Side-chain choices for a minibinder against Tctex-1

An exposed beta strand poses a chemical problem: its backbone offers hydrogen bonds to almost any partner strand, so recognition also depends on fitting the side chains around it. On the target, Tctex-1, these include threonines, which are partly polar and partly oily, alongside aliphatic and aromatic groups. All structures and binding outcomes here come from computed models of the complex, not from measurements.

The target sequence is: MSAATKGSSTEKVYKHLKAAVDLAIGNGEYHHGLLPELHTNIVSYAMKKLAAMRASATKAIVTCTIVQNTGAGFHIGNATRWDESADSMVTYKFTNAALTIIVTAYLVSC

The starting minibinder, 64 residues long, is: SNFEGKPRMYQAMALSESGKIFPMEAVIDGDKLYVFAPREIEDLFLDFIRAQFSKYEVIVIYTN

Computed backbone of the complex, before any changes:
């Protein structure tokens, strides 16, 4: 009956990623000069929350990709299928007219 | 300035054990993804970039 615990942990991670973006983005307006700071604020918040969860004792890797929406296409795949057997991946995507933000947490246990 | 007008990306990655954050910029140019990163970047981060952007030839340009 541990499957419910794993699902709950995934939901908590998703909420932390969403909160990281929501708190950093403000009202969703594009502010070009603040993009590097936006980037750092999202990653720092997410890492802090994931570290506090302790359920994953070995490694957490957070990536935050911010892409300017210019009308040009792009392809971003998942970084799944590492050789480690306990990989867990959670993604939150935010998009508006100006930018797309993709935040992913990779949780690796021994 | 070879990359003016081309789509740009901003990425940061962080590792829990070190608390380090590695900001990176990248530019898409056709089949290529040019990643601008410091030489201190760990291979793990480059591996993640290559996996995420597996449809591209990833070319790393060191910023220092």
């Amino acid at each position: 009956m541990s499957a419910a615990t794993k699902g709950s942990s995934t939901e908590k991670v998703y909420k932390h990623l969403k909160a990281a973006v929501d708190l950093a983005i403000g009202n969703g307006e594009y502010h070009h000069g603040l993009l590097p700071e936006l980037h750092t604020n999202i990653v720092s918040y997410a890492m802090k929350k994931l570290a506090a969860m302790r359920a994953s004792a070995t490694k957490a890797i957070v990536t935050c990709t911010i892409v300017q929406n210019t009308g040009a296409g792009f392809h971003i795949g998942n970084a799944t299928r590492w050789d480690e057997s306990a990989d867990s991946m959670v993604t939150y995507k935010f998009t508006n007219a100006a930018l797309t933000i993709i935040v992913t947490a990779y949780l690796v246990s021994c | 300035s070879n990359f003016e007008g081309k789509p740009r990306m901003y990425q940061a990655m962080a590792l829990s054990e070190s608390g380090k954050i590695f900001p990176m910029e990248a530019v898409i140019d056709g089949d290529k993804l040019y990643v601008f990163a410091p030489r201190e970047i760990e291979d793990l981060f480059l591996d993640f970039i290559r996996a995420q952007f597996s449809k591209y030839e990833v070319i790393v340009i060191y910023t220092n």

Binder residues Y10, A12 and A14 in the first strand, and S16 just beyond it, pair backbone to backbone with target I66, C64, V62 and A60, respectively. Binder I21 rests against a target helix, while the binder's first helix lies over the region around target W82. Each variant is built on and compared with the best design so far, called the parent sequence.

Against the target, the F48I variant is predicted to perform far better than the parent sequence. In the binder's helix, phenylalanine contacts target T63, W82 and Y106; the smaller, branched isoleucine contacts I61 and W82. Elsewhere, binder S16 gains contact with target M47 and a hydrogen bond to target R54, suggesting that removing the ring lets the whole binder settle more comfortably. F48I is carried forward.

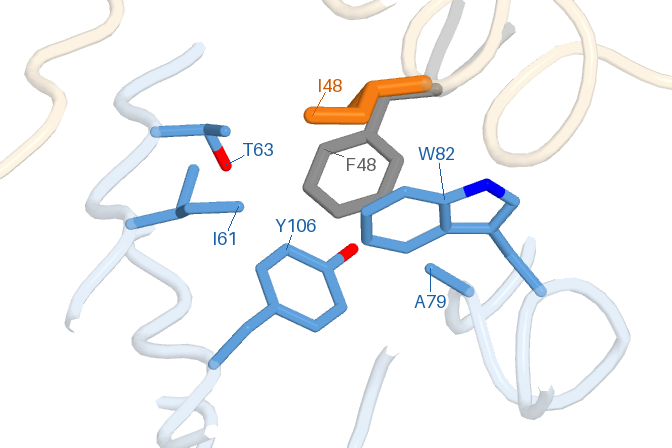
F48I beside target I61, T63, W82 and Y106, with the old side chain gray, the new one orange and target residues blue. Here and below, any dashes link polar atoms that lie close in one sampled model; the text counts only contacts that most of the models share.

Between the parent sequence and the L44I variant, neither is the better predicted binder. Leucine at this binder helix position touches target W82, and isoleucine also reaches target I61. The two are equally large and similarly oily, which may explain why the added contact makes little difference. L44 stays.

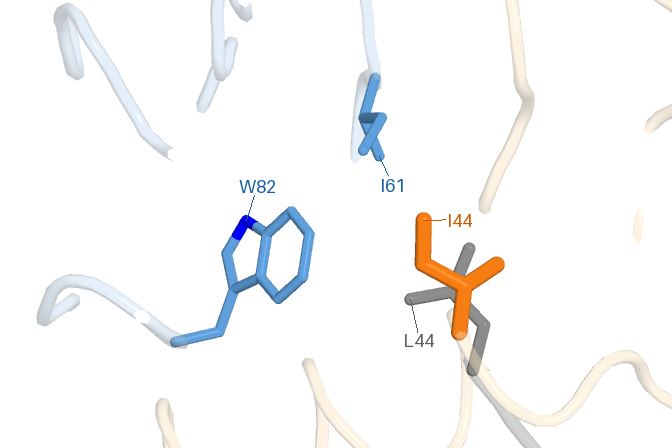
L44I with target I61 and W82.

Our calculations indicate that A51E is roughly neutral toward complex formation. Alanine in the binder's helix lies against target W82, whereas glutamate lies against target A79 and R81. Although the arginine carries the opposite charge, no salt bridge appears, and the exchange seems an even trade. A51 is kept.

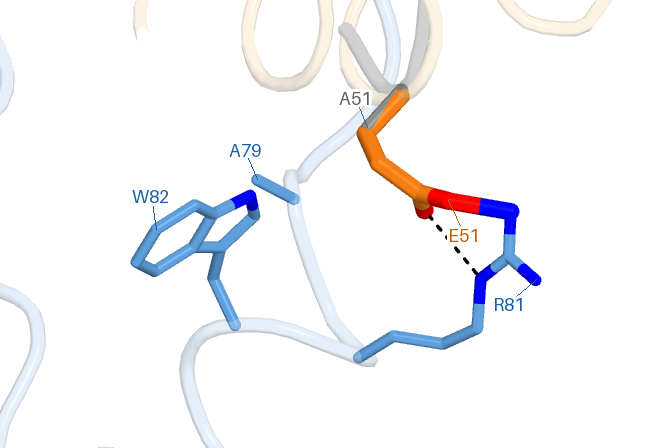
A51E near target A79, R81 and W82.

If you make I21M in this binder, predicted binding goes down. The loop isoleucine covers T40, V43 and S44 on the target helix. Methionine loses S44, and the hydrogen bond from binder S16 to target R54 also disappears. A flexible, unbranched chain probably fits this surface less well than a compact one, and I21 remains.

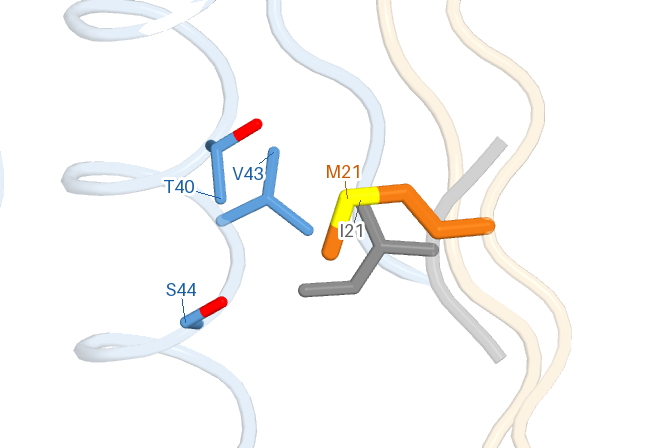
I21M against target T40, V43 and S44.

Put simply, S16W is expected to make the binder stick less tightly. The binder's serine hydrogen-bonds to target R54 and to the backbone of target A60. Tryptophan preserves the separate backbone pairing with A60 and touches target M47 and A51, but gives up those other bonds. The extra oily surface apparently cannot replace a well-placed hydroxyl, so serine stays.

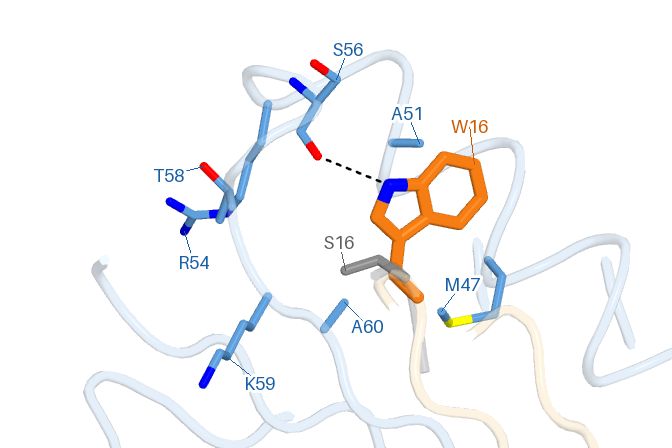
S16W among target M47, A51, R54 and A60.

The M13F+A14I variant performs worse against the target than the parent sequence in the models. Binder M13 originally rests on target T63, which phenylalanine only grazes. Binder A14 touches target M47 and pairs with the backbone of target V62; isoleucine loses both interactions. Added bulk may pry the strands apart, though neither edit can be blamed alone. Both are dropped.

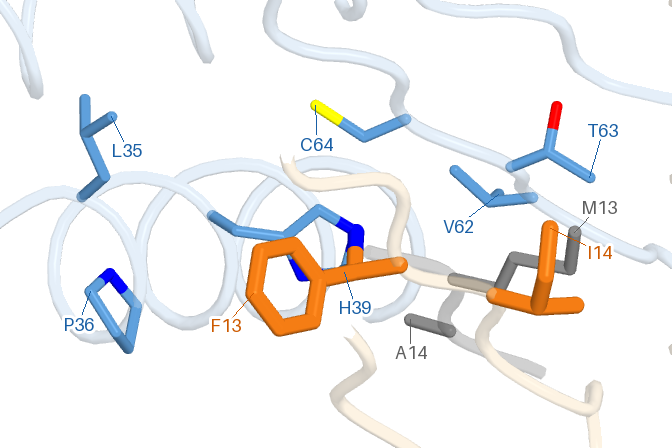
M13F+A14I near target H39, V62, T63 and C64, with the old binder laid onto the new pose.

Of the parent sequence and the Q11F variant, the better predicted binder is the variant. Glutamine in the binder's first strand hydrogen-bonds to target T65. Phenylalanine instead lies against that threonine, while its backbone bonds to target H39. Threonine has a methyl group as well as a hydroxyl, and covering it may be worth more than a polar bond that competes with water. Q11F joins F48I in the parent sequence.

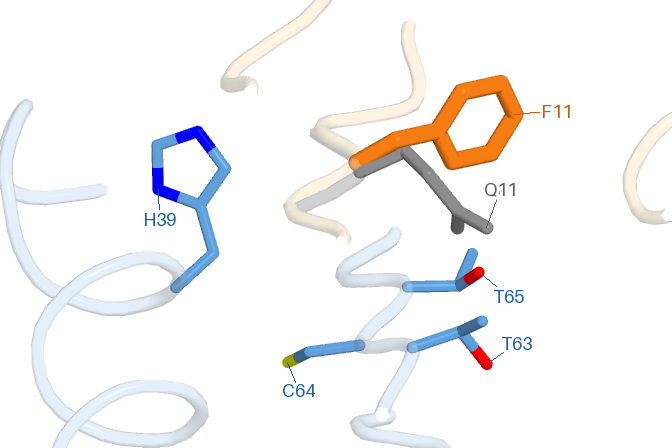
Q11F with target H39, T63, C64 and T65.

Our calculations indicate that M13K+M24H strongly disfavors complex formation. Lysine loses the methionine's contact with target T63 and only brushes target V62. Binder M24, in the second strand, has little contact with target H39 to begin with, and histidine finds no lasting partner. A charge beside the paired strands is a plausible cost, but the edits are not tested separately. Neither is retained.

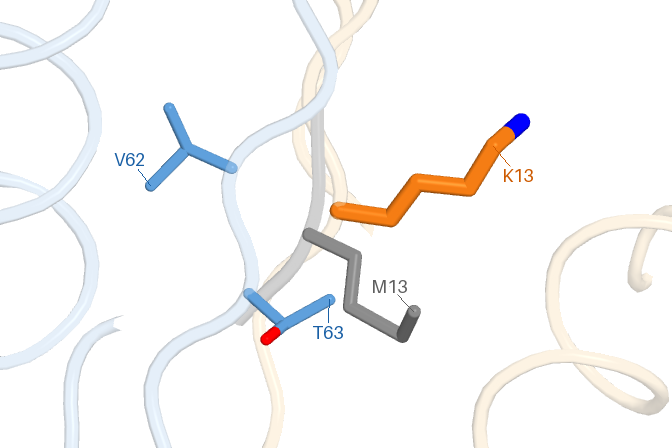
The M13K edit beside target V62 and T63.

Make L44E, and modelled binding to the target falls. Like leucine in the current parent sequence, glutamate touches target I61 and W82, and it adds a salt bridge to target K59. Stripping water from a carboxylate next to oily groups may cost more than the ion pair returns. Binder F11 also loses its backbone bond to target H39. Leucine is kept.

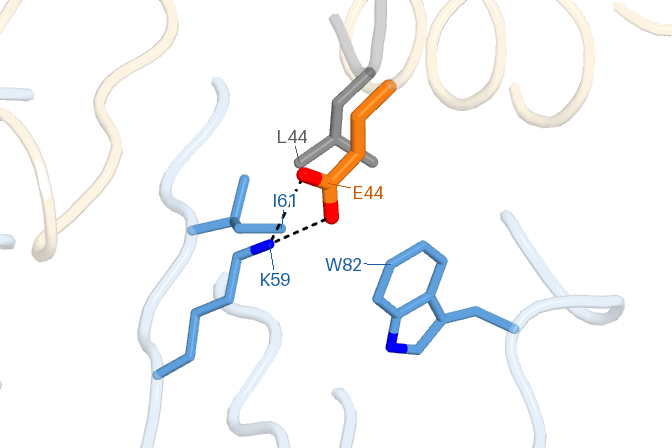
L44E with target K59, I61 and W82.

In plain terms, L44Y+A51L makes the modelled binder stick much less tightly. Tyrosine keeps contact with target I61 but loses W82, while leucine at binder position 51 touches W82 as alanine does. Binder Y10 and F11 also lose interactions with target I66 and H39, respectively. Enlarging both helix residues may therefore disturb the strand too. The pair is set aside.

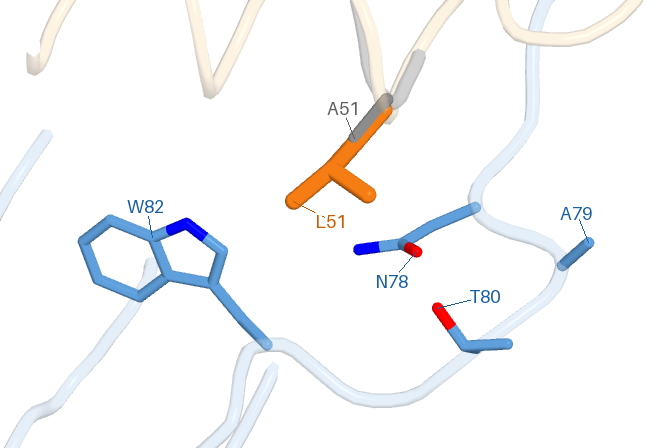
The A51L edit near target N78, A79, T80 and W82.

Against the target, the Y10M+F11H variant is computed to perform far worse than the parent sequence. Methionine keeps the backbone pairing with target I66, but exchanges tyrosine's contacts with target L34 and I66 for L35 and P36. The more polar histidine still touches target T65 but lacks the backbone bond to target H39. Binder A12 also loses target T40 and V43, suggesting that the edits together unsettle the strand. Neither is carried forward.

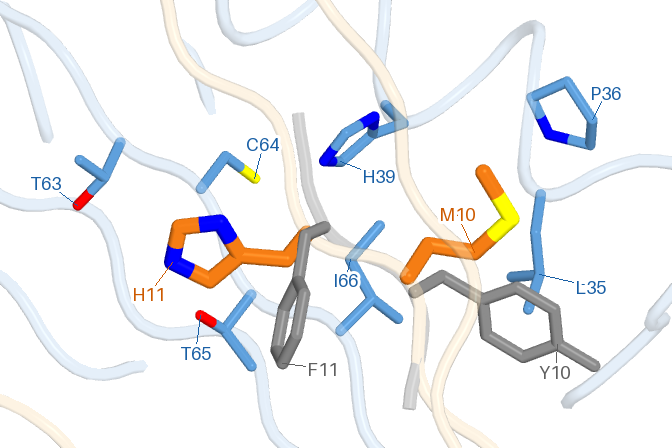
Y10M+F11H among target L35, P36, H39, T63, T65 and I66.

Given the parent sequence and the M13S variant, the better predicted binder is the parent sequence. Serine only skims target V62 and T63, where methionine sits against T63, and binder F11 loses its backbone bond to target H39. This single edit suggests that methionine's reach and nonpolar surface help seat the strand. M13 stays.

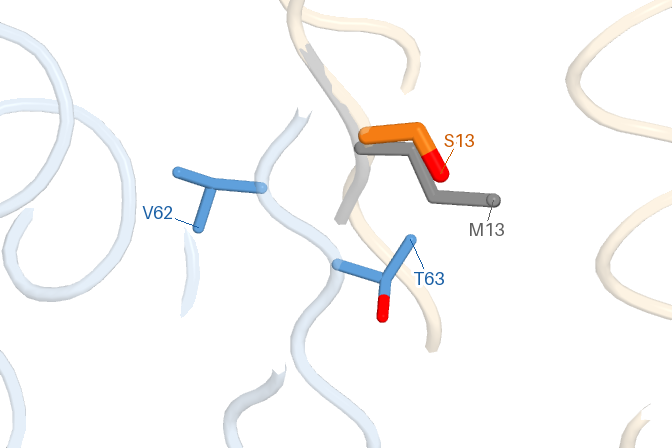
M13S beside target V62 and T63.

According to our calculations, S54K is about neutral toward complex formation. Serine in this binder loop has no consistent target contact, and lysine scarcely reaches target T80. The position probably faces mostly water, which suits either residue. The parent sequence is unchanged.

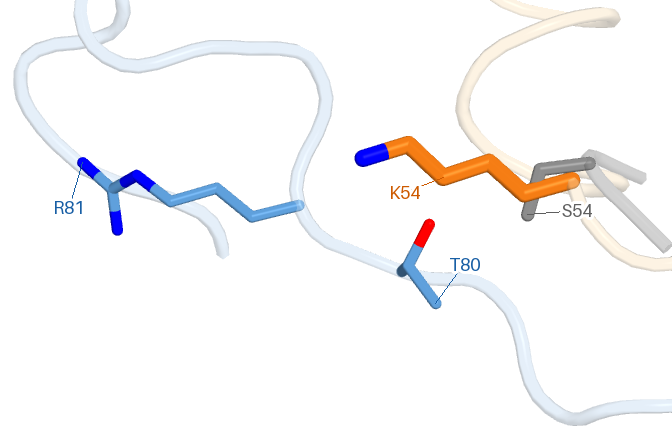
S54K near target T80 and R81.

If you make I21R, predicted binding drops sharply. Arginine touches and hydrogen-bonds to target T40 but abandons isoleucine's contacts with target V43 and S44. As with methionine, a longer side chain covers less of the target helix, and placing a charge here may add to the cost. Isoleucine is retained.

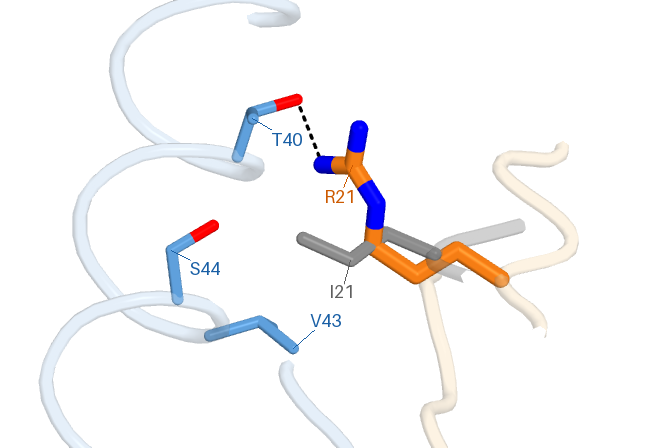
I21R against target T40, V43 and S44.

Put simply, K55Q is expected to leave the binder sticking much as before. In the parent sequence this loop lysine has no stable target partner, and glutamine only brushes target G77. Some contacts shift elsewhere, but the charge itself seems to matter little. K55 remains.

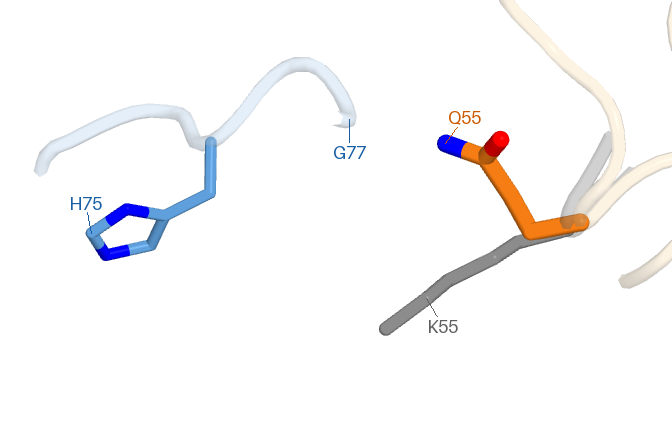
K55Q near target H75 and G77.

The M13Y+Y56N variant is predicted to fare far worse against the target than the parent sequence. Tyrosine at binder position 13 makes only glancing contact with target I61, V62 and T63. Binder Y56 lies against target H75 and hydrogen-bonds to its backbone, whereas the shorter asparagine hardly reaches it. Separate parts of the interface seem to loosen at once, in unknown proportions. Both edits are discarded.

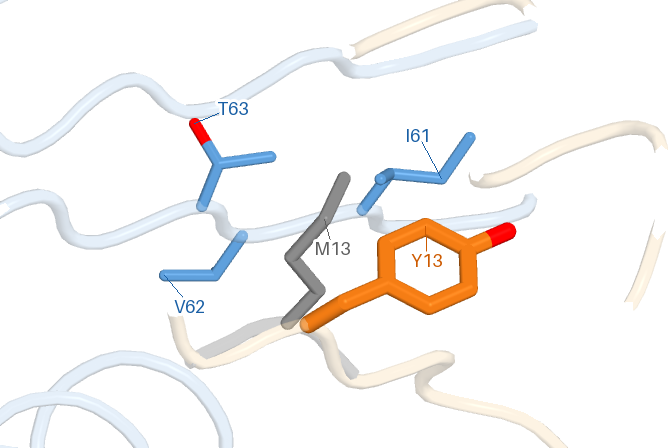
The M13Y edit with target I61, V62 and T63.

Of the parent sequence and the M9L+F11I variant, the better binder in the models is the variant. Leucine keeps methionine's contact with target V67 and trades target F74 for T65. Isoleucine also rests on T65, though the backbone bond to target H39 is lost. Branched aliphatic groups may fit well together here, and isoleucine generally favors strands, but the credit belongs to the pair. Both enter the parent sequence.

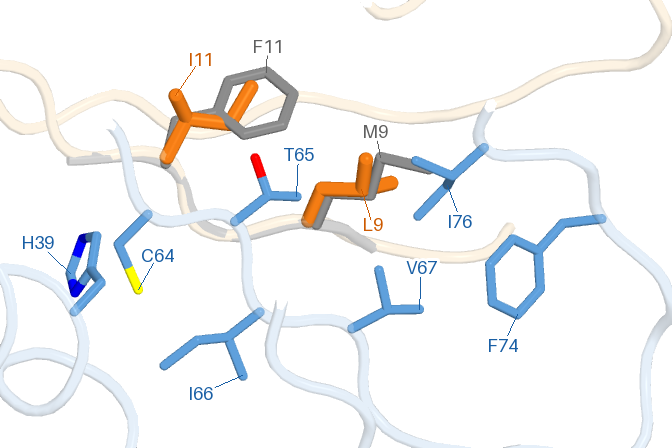
M9L+F11I among target H39, T65, V67 and F74.

Our calculations indicate that I21Y+I28F weighs heavily against complex formation. Tyrosine adds hydrogen bonding to target T40 but loses target S44. Phenylalanine, in the binder's second strand, keeps target F74 and adds I76. Meanwhile binder I11, A12 and S16 lose contact with target T65, V43 and M47, respectively. The larger rings may gain local contacts at the expense of the central strand's fit, although their effects cannot be separated. Neither is kept.

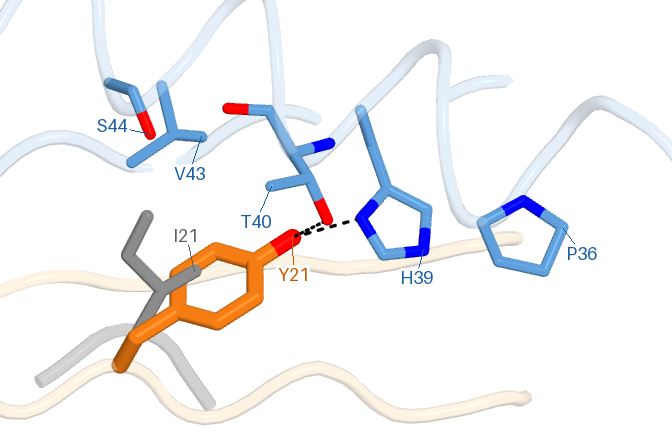
The I21Y edit beside target H39, T40, V43 and S44.

The best design overall carries M9L+Q11I+F48I relative to the start. It is predicted to bind far better than the starting design, and its interface is modelled with confidence.

Its sequence is: SNFEGKPRLYIAMALSESGKIFPMEAVIDGDKLYVFAPREIEDLFLDIIRAQFSKYEVIVIYTN

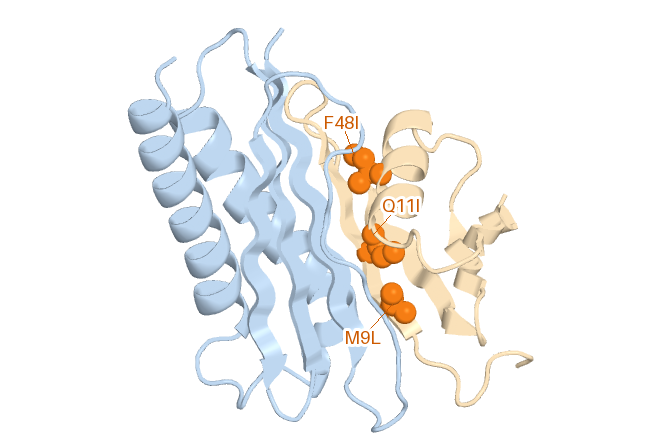
The whole final complex, with the target pale blue, the binder pale orange and the side chains that differ from the start shown as orange spheres.

For this target, the predictions favor a binder strand paired through positions 10, 12, 14 and 16, with nonpolar side chains covering the target strand. At binder position 11, phenylalanine outperforms glutamine over target T65, and L9 with I11 does better still. The models favor keeping M13 over target T63 and the small, hydrogen-bonding S16 beside target A60. Binder Y10, A14 and Y56 also look worth preserving, though the evidence for them comes only from paired edits.

On either side of the strand, the predictions favor compact, branched, oily residues: binder I21 against the target helix, and I48 with leucine or isoleucine at 44 against target I61 and W82. Binder positions 51, 54 and 55 tolerate the polar edits tried, without gain. The models argue against a phenylalanine ring at 48, longer side chains at 21 and a negative charge at 44, and against accepting a new hydrogen bond or salt bridge at the price of a close nonpolar fit.